# Minibinder variants against a bacterial methyltransferase

The target was a bacterial methylated-DNA--protein-cysteine methyltransferase, or possibly one domain of it. The binding site spanned its N-terminal segment and a separate loop leading into a helix.

Target sequence: MEERPPFEDAVVAVILATRPGDLMTYGEVASEAGYPGAARAVGTMLRKVPDLPWWRIISSTGRLLPHLQQEQAELLRTEGHRIVKGRVRLT

Starting 76-residue minibinder: MSAREELLEAVRKLLSGEISFLWFISKVMEVLKKHGISEELTKIVWKYADYTAEFLETGSRKSVEEFAEFARKHLN

Predicted starting complex, target first:
């Protein structure tokens, strides 16, 4: 039996429950997973675990990841979001 | 073991590489639940614990040492 950190399992479940058009902040994901305050740990987990809809998770200001901004923006646009100057319009 | 002792042990394991950062985060929650730490103190613990991602990102031990100091001062 492969052991995974309970934090990882909880966060994966929250993220996989999202649908196209959903957005969550890192802090919201942490809170829903039962680890309120662990926003940085969510970011760390997303860099490690493949095959998650990682593009739906954004900073609290709506800014995209600097190093993946083009790819994230393209994915968010296909899901109906508007991207302006590296930031998601939340309306 | 006390909450303080368990958290300091987790710190030692994180710094030595025996456990990953994500296992460390999971262990922190386990300890807080096991010892019935109040919701208010839990929020403070998470403020320090989450910042320990600095160690993974930069190799600096400063935030982990601050977490350990907090645990020594404020937990039993």
């Amino acid at each position: 039996m492969e052991e995974r950190p309970p934090f990882e399992d909880a966060v994966v479940a929250v993220i996989l429950a999202t649908r196209p058009g959903d957005l969550m902040t890192y802090g919201e994901v942490a809170s829903e997973a039962g680890y309120p305050g662990a926003a940085r740990a969510v970011g760390t987990m997303l860099r490690k675990v493949p095959d998650l809809p990682w593009w739906r998770i954004i900073s609290s200001t709506g800014r995209l990841l600097p190093h993946l901004q083009q790819e994230q923006a393209e994915l968010l646009r296909t899901e109906g979001h508007r991207i302006v100057k590296g930031r998601v319009r939340l309306t | 073991m006390s909450a303080r002792e368990e958290l300091l042990e987790a710190v030692r394991k994180l710094l030595s590489g025996e456990i990953s950062f994500l296992w460390f985060i999971s262990k922190v929650m386990e300890v807080l639940k096991k010892h019935g730490i109040s919701e208010e103190l839990t929020k403070i613990v998470w403020k320090y614990a989450d910042y320990t991602a600095e160690f993974l990102e930069t190799g600096s031990r400063k935030s982990v040492e601050e977490f350990a100091e907090f645990a020594r001062k404020h937990l039993n």

Binder helix 2 lay against target E3 to F7 and reached Y35, A41, T44 and M45, while helix 3 met the stretch from Y35 to R47. All structures were computer models, and all effects on binding were predicted from them rather than measured. Each candidate was compared with the working design, the best variant up to that point.

## 1. Y to A at position 51

Replacing Y with A at position 51 strengthened the modelled interaction and gave a new working design. The helix 3 tyrosine had rested against target R40, which alanine only grazed, and binder L22 gained contact with target T44. Removing the ring may have let the binder settle more comfortably.

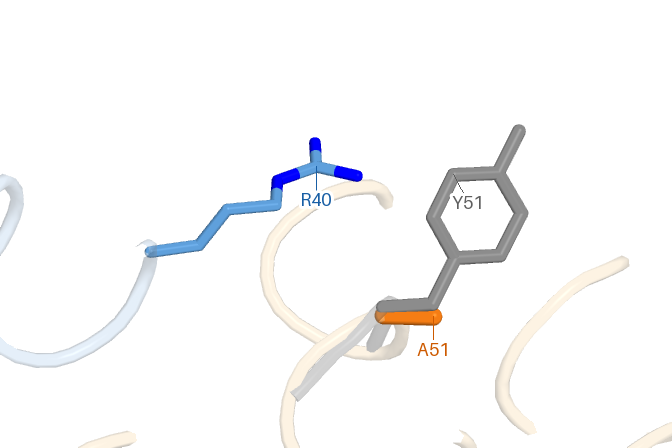
Y to A at position 51 beside target R40, with the old side chain gray, the new one orange and the target blue. These views use one predicted model apiece and draw its polar contacts as dashes; only those that persist from model to model count as bonds in the text.

## 2. L to R at position 22

The candidate with R for L at position 22 ranked far worse. The helix 2 leucine had nestled among target P5, F7, T44 and M45, whereas the variant could not be placed reliably. This largely nonpolar patch probably accommodated a positive charge poorly.

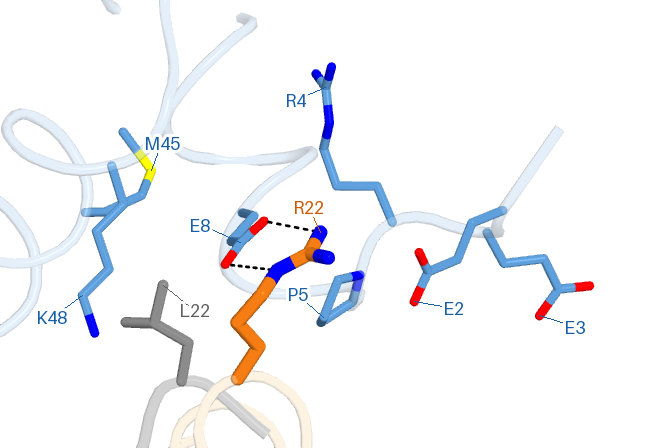
L to R at position 22, with target residues including P5, E8 and M45.

## 3. D to V at position 50

Changing D to V at position 50 was predicted to impair binding severely. The helix 3 aspartate had hydrogen-bonded to the backbone of target A39, R40 and A41, at the start of a helix, where exposed NH groups suit a carboxylate. Valine's side chain could offer no such bonds, and no dependable pose emerged.

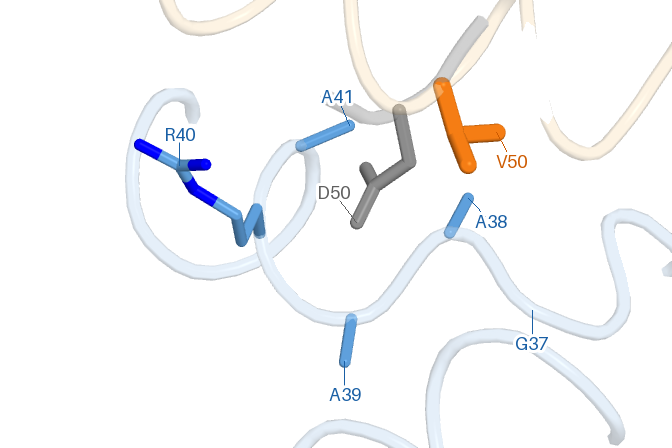
D to V at position 50, beside target G37 to A41.

## 4. W to G at position 23

With W changed to G at position 23, the modelled interaction became much weaker. The helix 2 tryptophan had covered target E3, R4, P5 and P6, and without it the binder's placement was uncertain. Glycine removed a broad ring suited to proline packing and may also have loosened the helix.

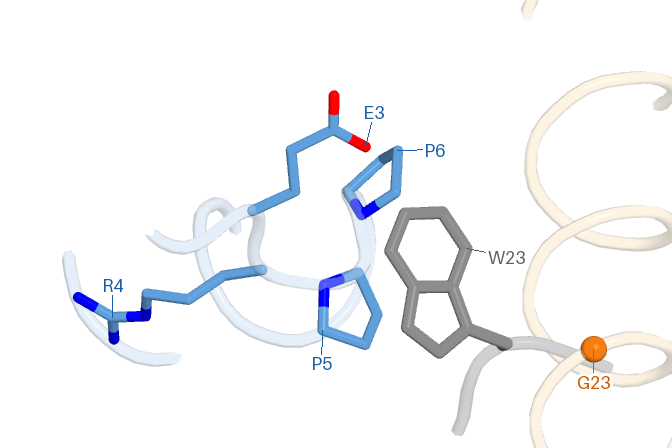
W to G at position 23, overlaid on the earlier design's pose beside target E3 to P6.

## 5. S to D at position 26 and I to E at position 44

Together, S to D at position 26 and I to E at position 44 ranked better, and both were carried forward. In helix 2, aspartate kept serine's contact with target P6 and its hydrogen bond to the F7 backbone, adding packing against P5, F7 and Y35 and a hydrogen bond to Y35. Binder position 44, in helix 3, had no lasting target contact before or after. This candidate could not apportion the credit.

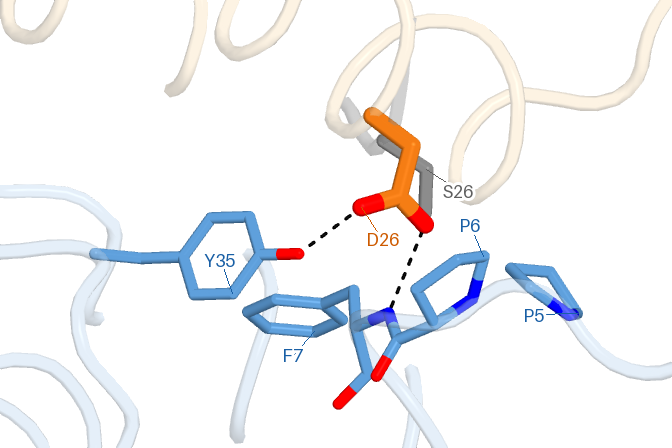
S to D at position 26, among target P5, P6, F7 and Y35.

## 6. M to G at position 29

Replacing M with G at position 29 greatly weakened the modelled interaction. This helix 2 position lost its contact with target Y35, as did binder I25 and D26, while L22 lost target P5. The spreading losses suggested that a missing side chain or a more flexible helix disturbed neighboring packing.

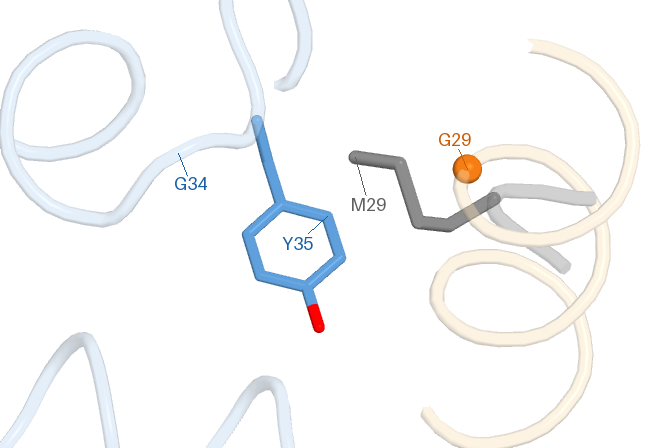
M to G at position 29, near target G34 and Y35.

## 7. L to A at position 56

L to A at position 56 was predicted to improve binding and entered the working design. The helix 3 leucine had only brushed target T44, alanine made no persistent contact, and binder W46 lost its contact with target G37. These changes did not explain the gain.

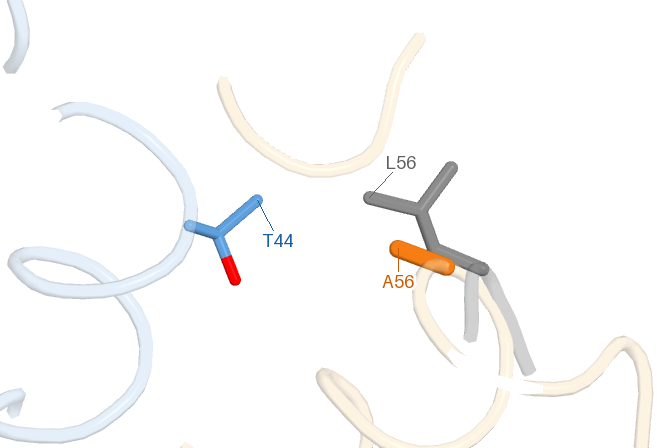
L to A at position 56, near target T44.

## 8. D to W at position 50

Exchanging D for W at position 50 gave a far worse ranking. Aspartate had fitted against target G37, A38 and R40 and bonded to the R40 and A41 backbone, but the variant had no reliable pose. Tryptophan was probably too bulky, besides being unable to accept those bonds.

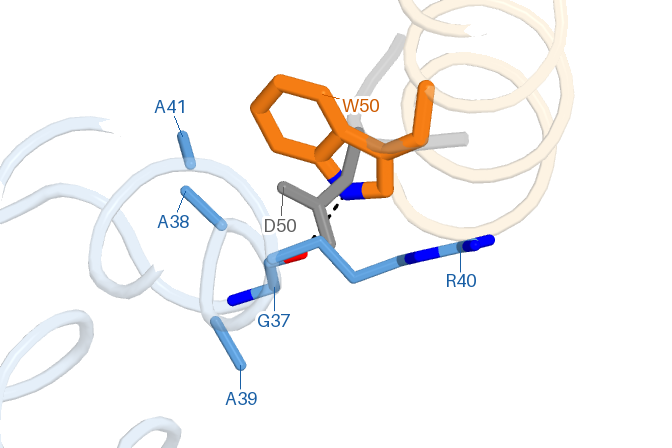
D to W at position 50, with target G37 to A41.

## 9. L to K at position 22

The modelled interaction weakened sharply when L became K at position 22. Lysine kept contact with target P5 and formed a salt bridge with E8, but left F7 and M45. Binder E57 also gained a hydrogen bond to target T44. The new polar contacts apparently could not offset placing a charge at a nonpolar patch.

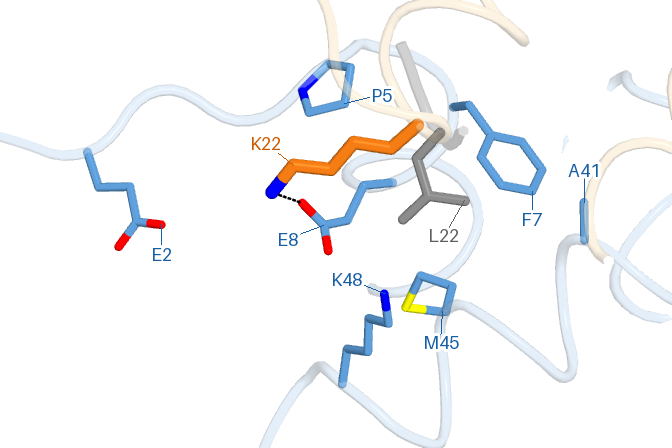
L to K at position 22, with target residues including P5, F7, E8 and M45.

## 10. F to H at position 21

F to H at position 21 ranked far worse. The helix 2 phenylalanine had lain against target A41 and T44, while histidine reached only A41. A smaller, more polar ring was probably a poorer cover for this face of the target helix.

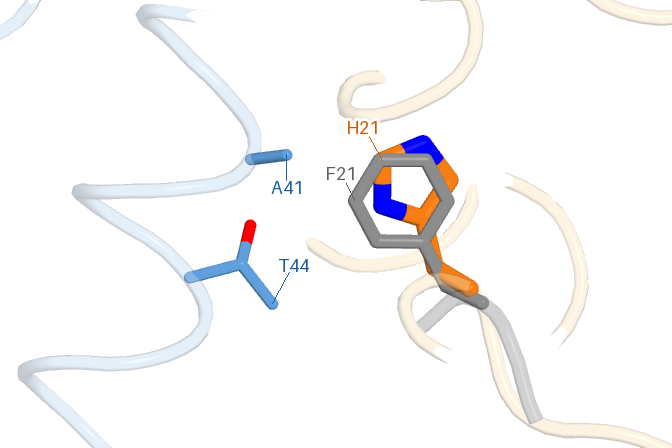
F to H at position 21, facing target A41 and T44.

## 11. D to A at position 26

A large predicted loss of binding followed D to A at position 26. Alanine touched only target P6, giving up the other packing and the hydrogen bonds to Y35 and the F7 backbone. The backbone bond, shared by aspartate and the earlier serine, may have been the important loss.

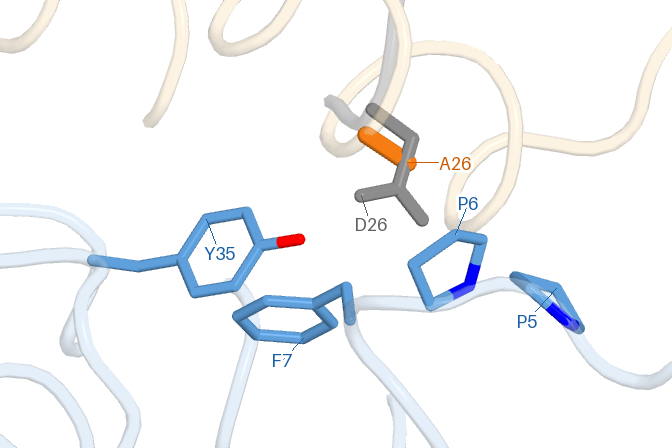
D to A at position 26, with target P5, P6, F7 and Y35.

## 12. D to N at position 50 and A to R at position 51

Combining D to N at position 50 with A to R at position 51 made the modelled interaction much weaker. Asparagine kept the backbone bond to target R40 but lost that to A41, and arginine, like alanine, only skimmed R40. Both replacements made the binder more positive near a target arginine, so either could have contributed.

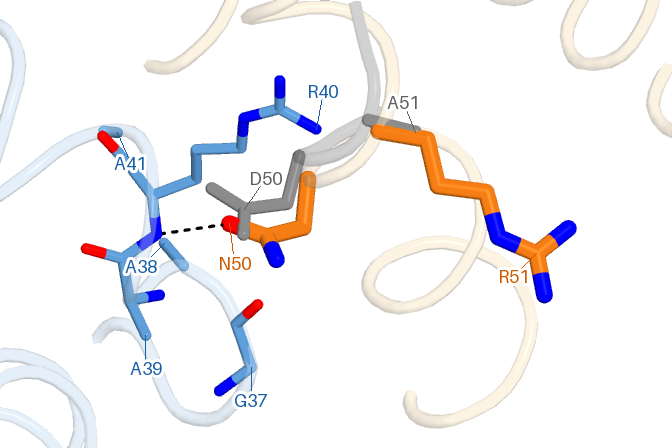
D to N at position 50 and A to R at position 51, beside target G37 to A41.

## 13. D to S at position 26 and A to E at position 53

The candidate pairing D to S at position 26 with A to E at position 53 ranked far worse. Serine retained only the target P6 contact and F7 backbone bond. In helix 3, glutamate kept alanine's contact with target R40 and added a hydrogen bond to T44 and a salt bridge with R47. However, binder E57 lost its salt bridge with R40, suggesting that the two glutamates interfered with each other.

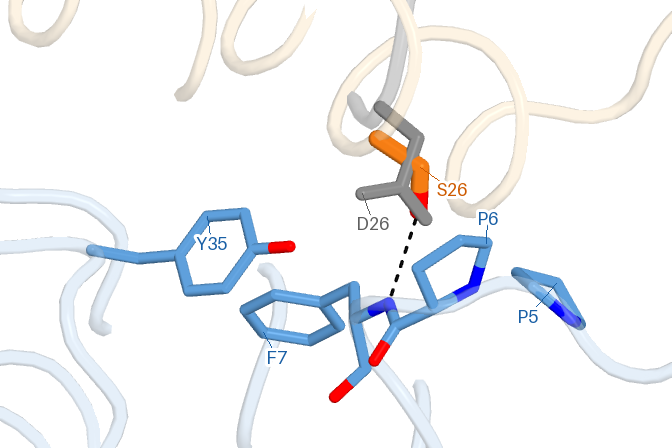
D to S at position 26, near target P5, P6, F7 and Y35.

## 14. D to S at position 26

On its own, D to S at position 26 strengthened the modelled interaction and was kept. Serine gave up the bond to target Y35 but preserved that to the F7 backbone, and binder L22 gained contact with target E8. A small, neutral hydrogen-bonding group apparently sufficed. This implicated binder E53 in candidate 13's loss and suggested that binder E44 lay behind candidate 5's gain, though no contact explained how.

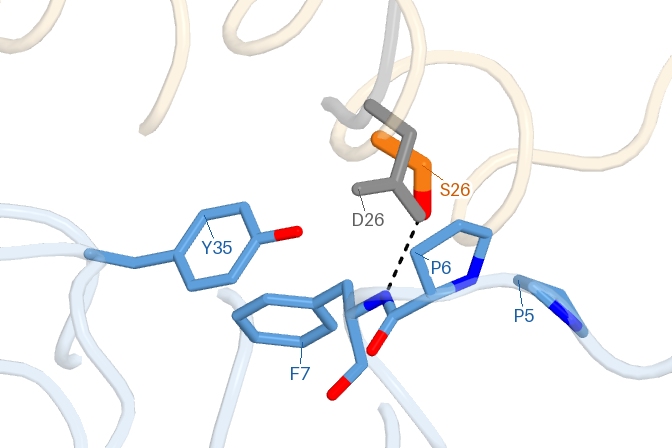
D to S at position 26, with target P5, P6, F7 and Y35.

## 15. F to H at position 21 and M to A at position 29

F to H at position 21 with M to A at position 29 was predicted to impair binding greatly. Histidine lost target T44 and scarcely reached A41, while alanine still touched Y35. Histidine had fared badly alone, but alanine's share remained unknown.

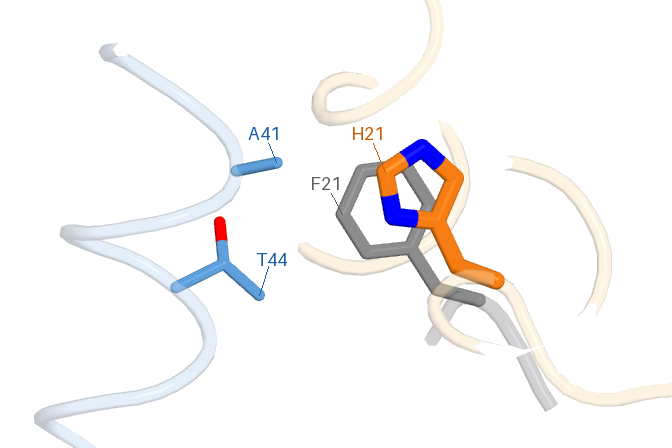
F to H at position 21, beside target A41 and T44.

## 16. D to F at position 50

The ranking was far worse after D became F at position 50, and the binder found no trustworthy placement. Like tryptophan, phenylalanine brought a large ring that could not reproduce aspartate's bonds to the target R40 and A41 backbone.

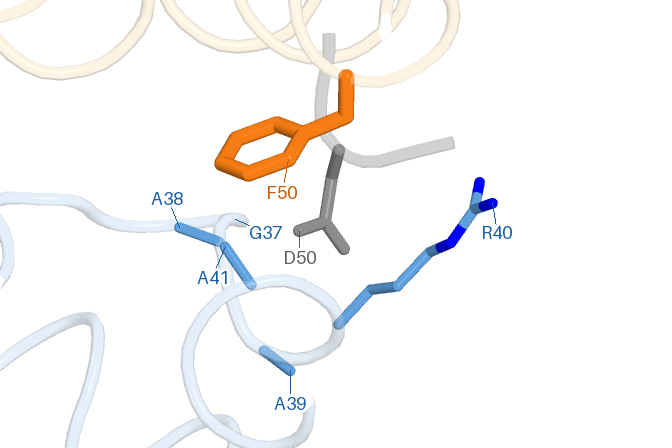
D to F at position 50, near target G37 to A41.

## 17. D to I at position 50

Replacing D with I at position 50 left the modelled interaction much weaker. Isoleucine still touched target G37 and A38 but made neither backbone bond. Binder F21, W23 and I25 lost target T44, E3 and Y35, respectively. A new bond from binder W46 to the target P36 backbone evidently did not compensate.

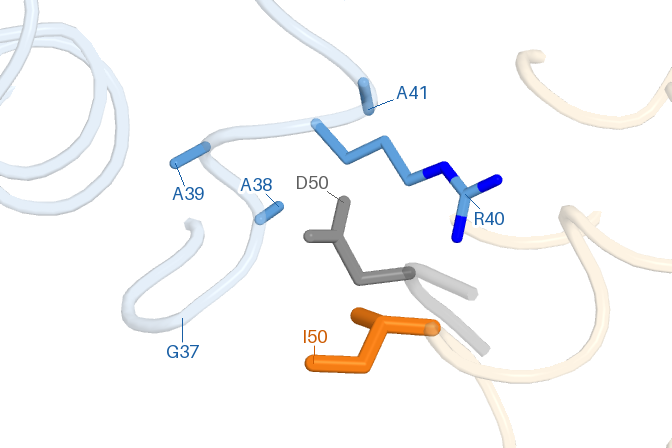
D to I at position 50, facing target G37 to A41.

## 18. F to Y at position 21 and L to A at position 22

With F to Y at position 21 and L to A at position 22, the candidate ranked about the same and was not adopted. Tyrosine touched only target A41, and alanine kept P5 but lost F7, E8 and M45. Binder E57 gained a hydrogen bond to target T44. One replacement may have offset the other, or the earlier losses at these positions may have owed more to polarity and charge than to reduced packing.

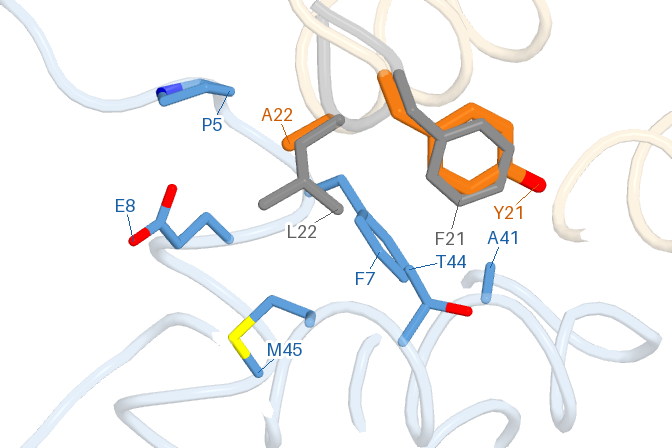
F to Y at position 21 and L to A at position 22, with target P5, F7, E8, A41, T44 and M45.

## The final design and what the predictions favored

Candidate 14 was the best overall and ranked far better than the start, with a confidently predicted interface. It carried I to E at position 44, Y to A at position 51 and L to A at position 56, while position 26 had returned to serine.

Final sequence: MSAREELLEAVRKLLSGEISFLWFISKVMEVLKKHGISEELTKEVWKYADATAEFAETGSRKSVEEFAEFARKHLN

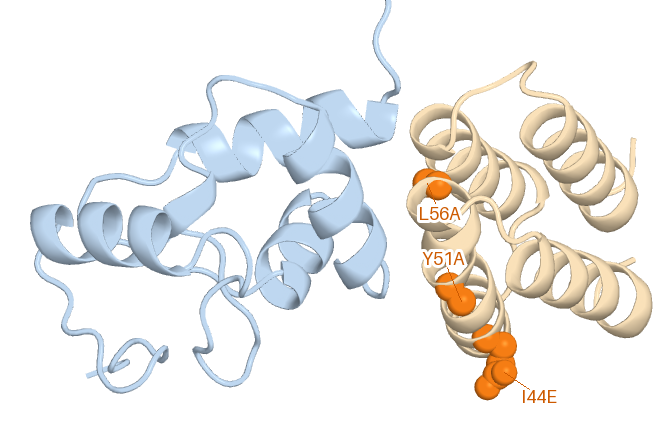
The final complex, with the target pale blue, the binder pale orange and side chains that differ from the start as orange spheres.

Along binder helix 2, the predictions favored a largely nonpolar face: F21 against target A41 and T44, L22 beside P5, F7 and M45, W23 across E3 to P6, and M29 on Y35. Binder I25 and W46 also packed around target Y35 but were never varied. Two polar side chains engaged the target backbone: serine, in preference to aspartate, at position 26 for F7, and aspartate at position 50 for R40 and A41. On helix 3, alanine was favored at positions 51, 53 and 56, while E57 paired with target R40 and R47.

The predictions argued against replacing binder D50, and against positive charge at position 22, histidine at 21, glycine at 23 or 29, alanine at 26 and glutamate at 53. An added salt bridge was no assurance of a better ranking.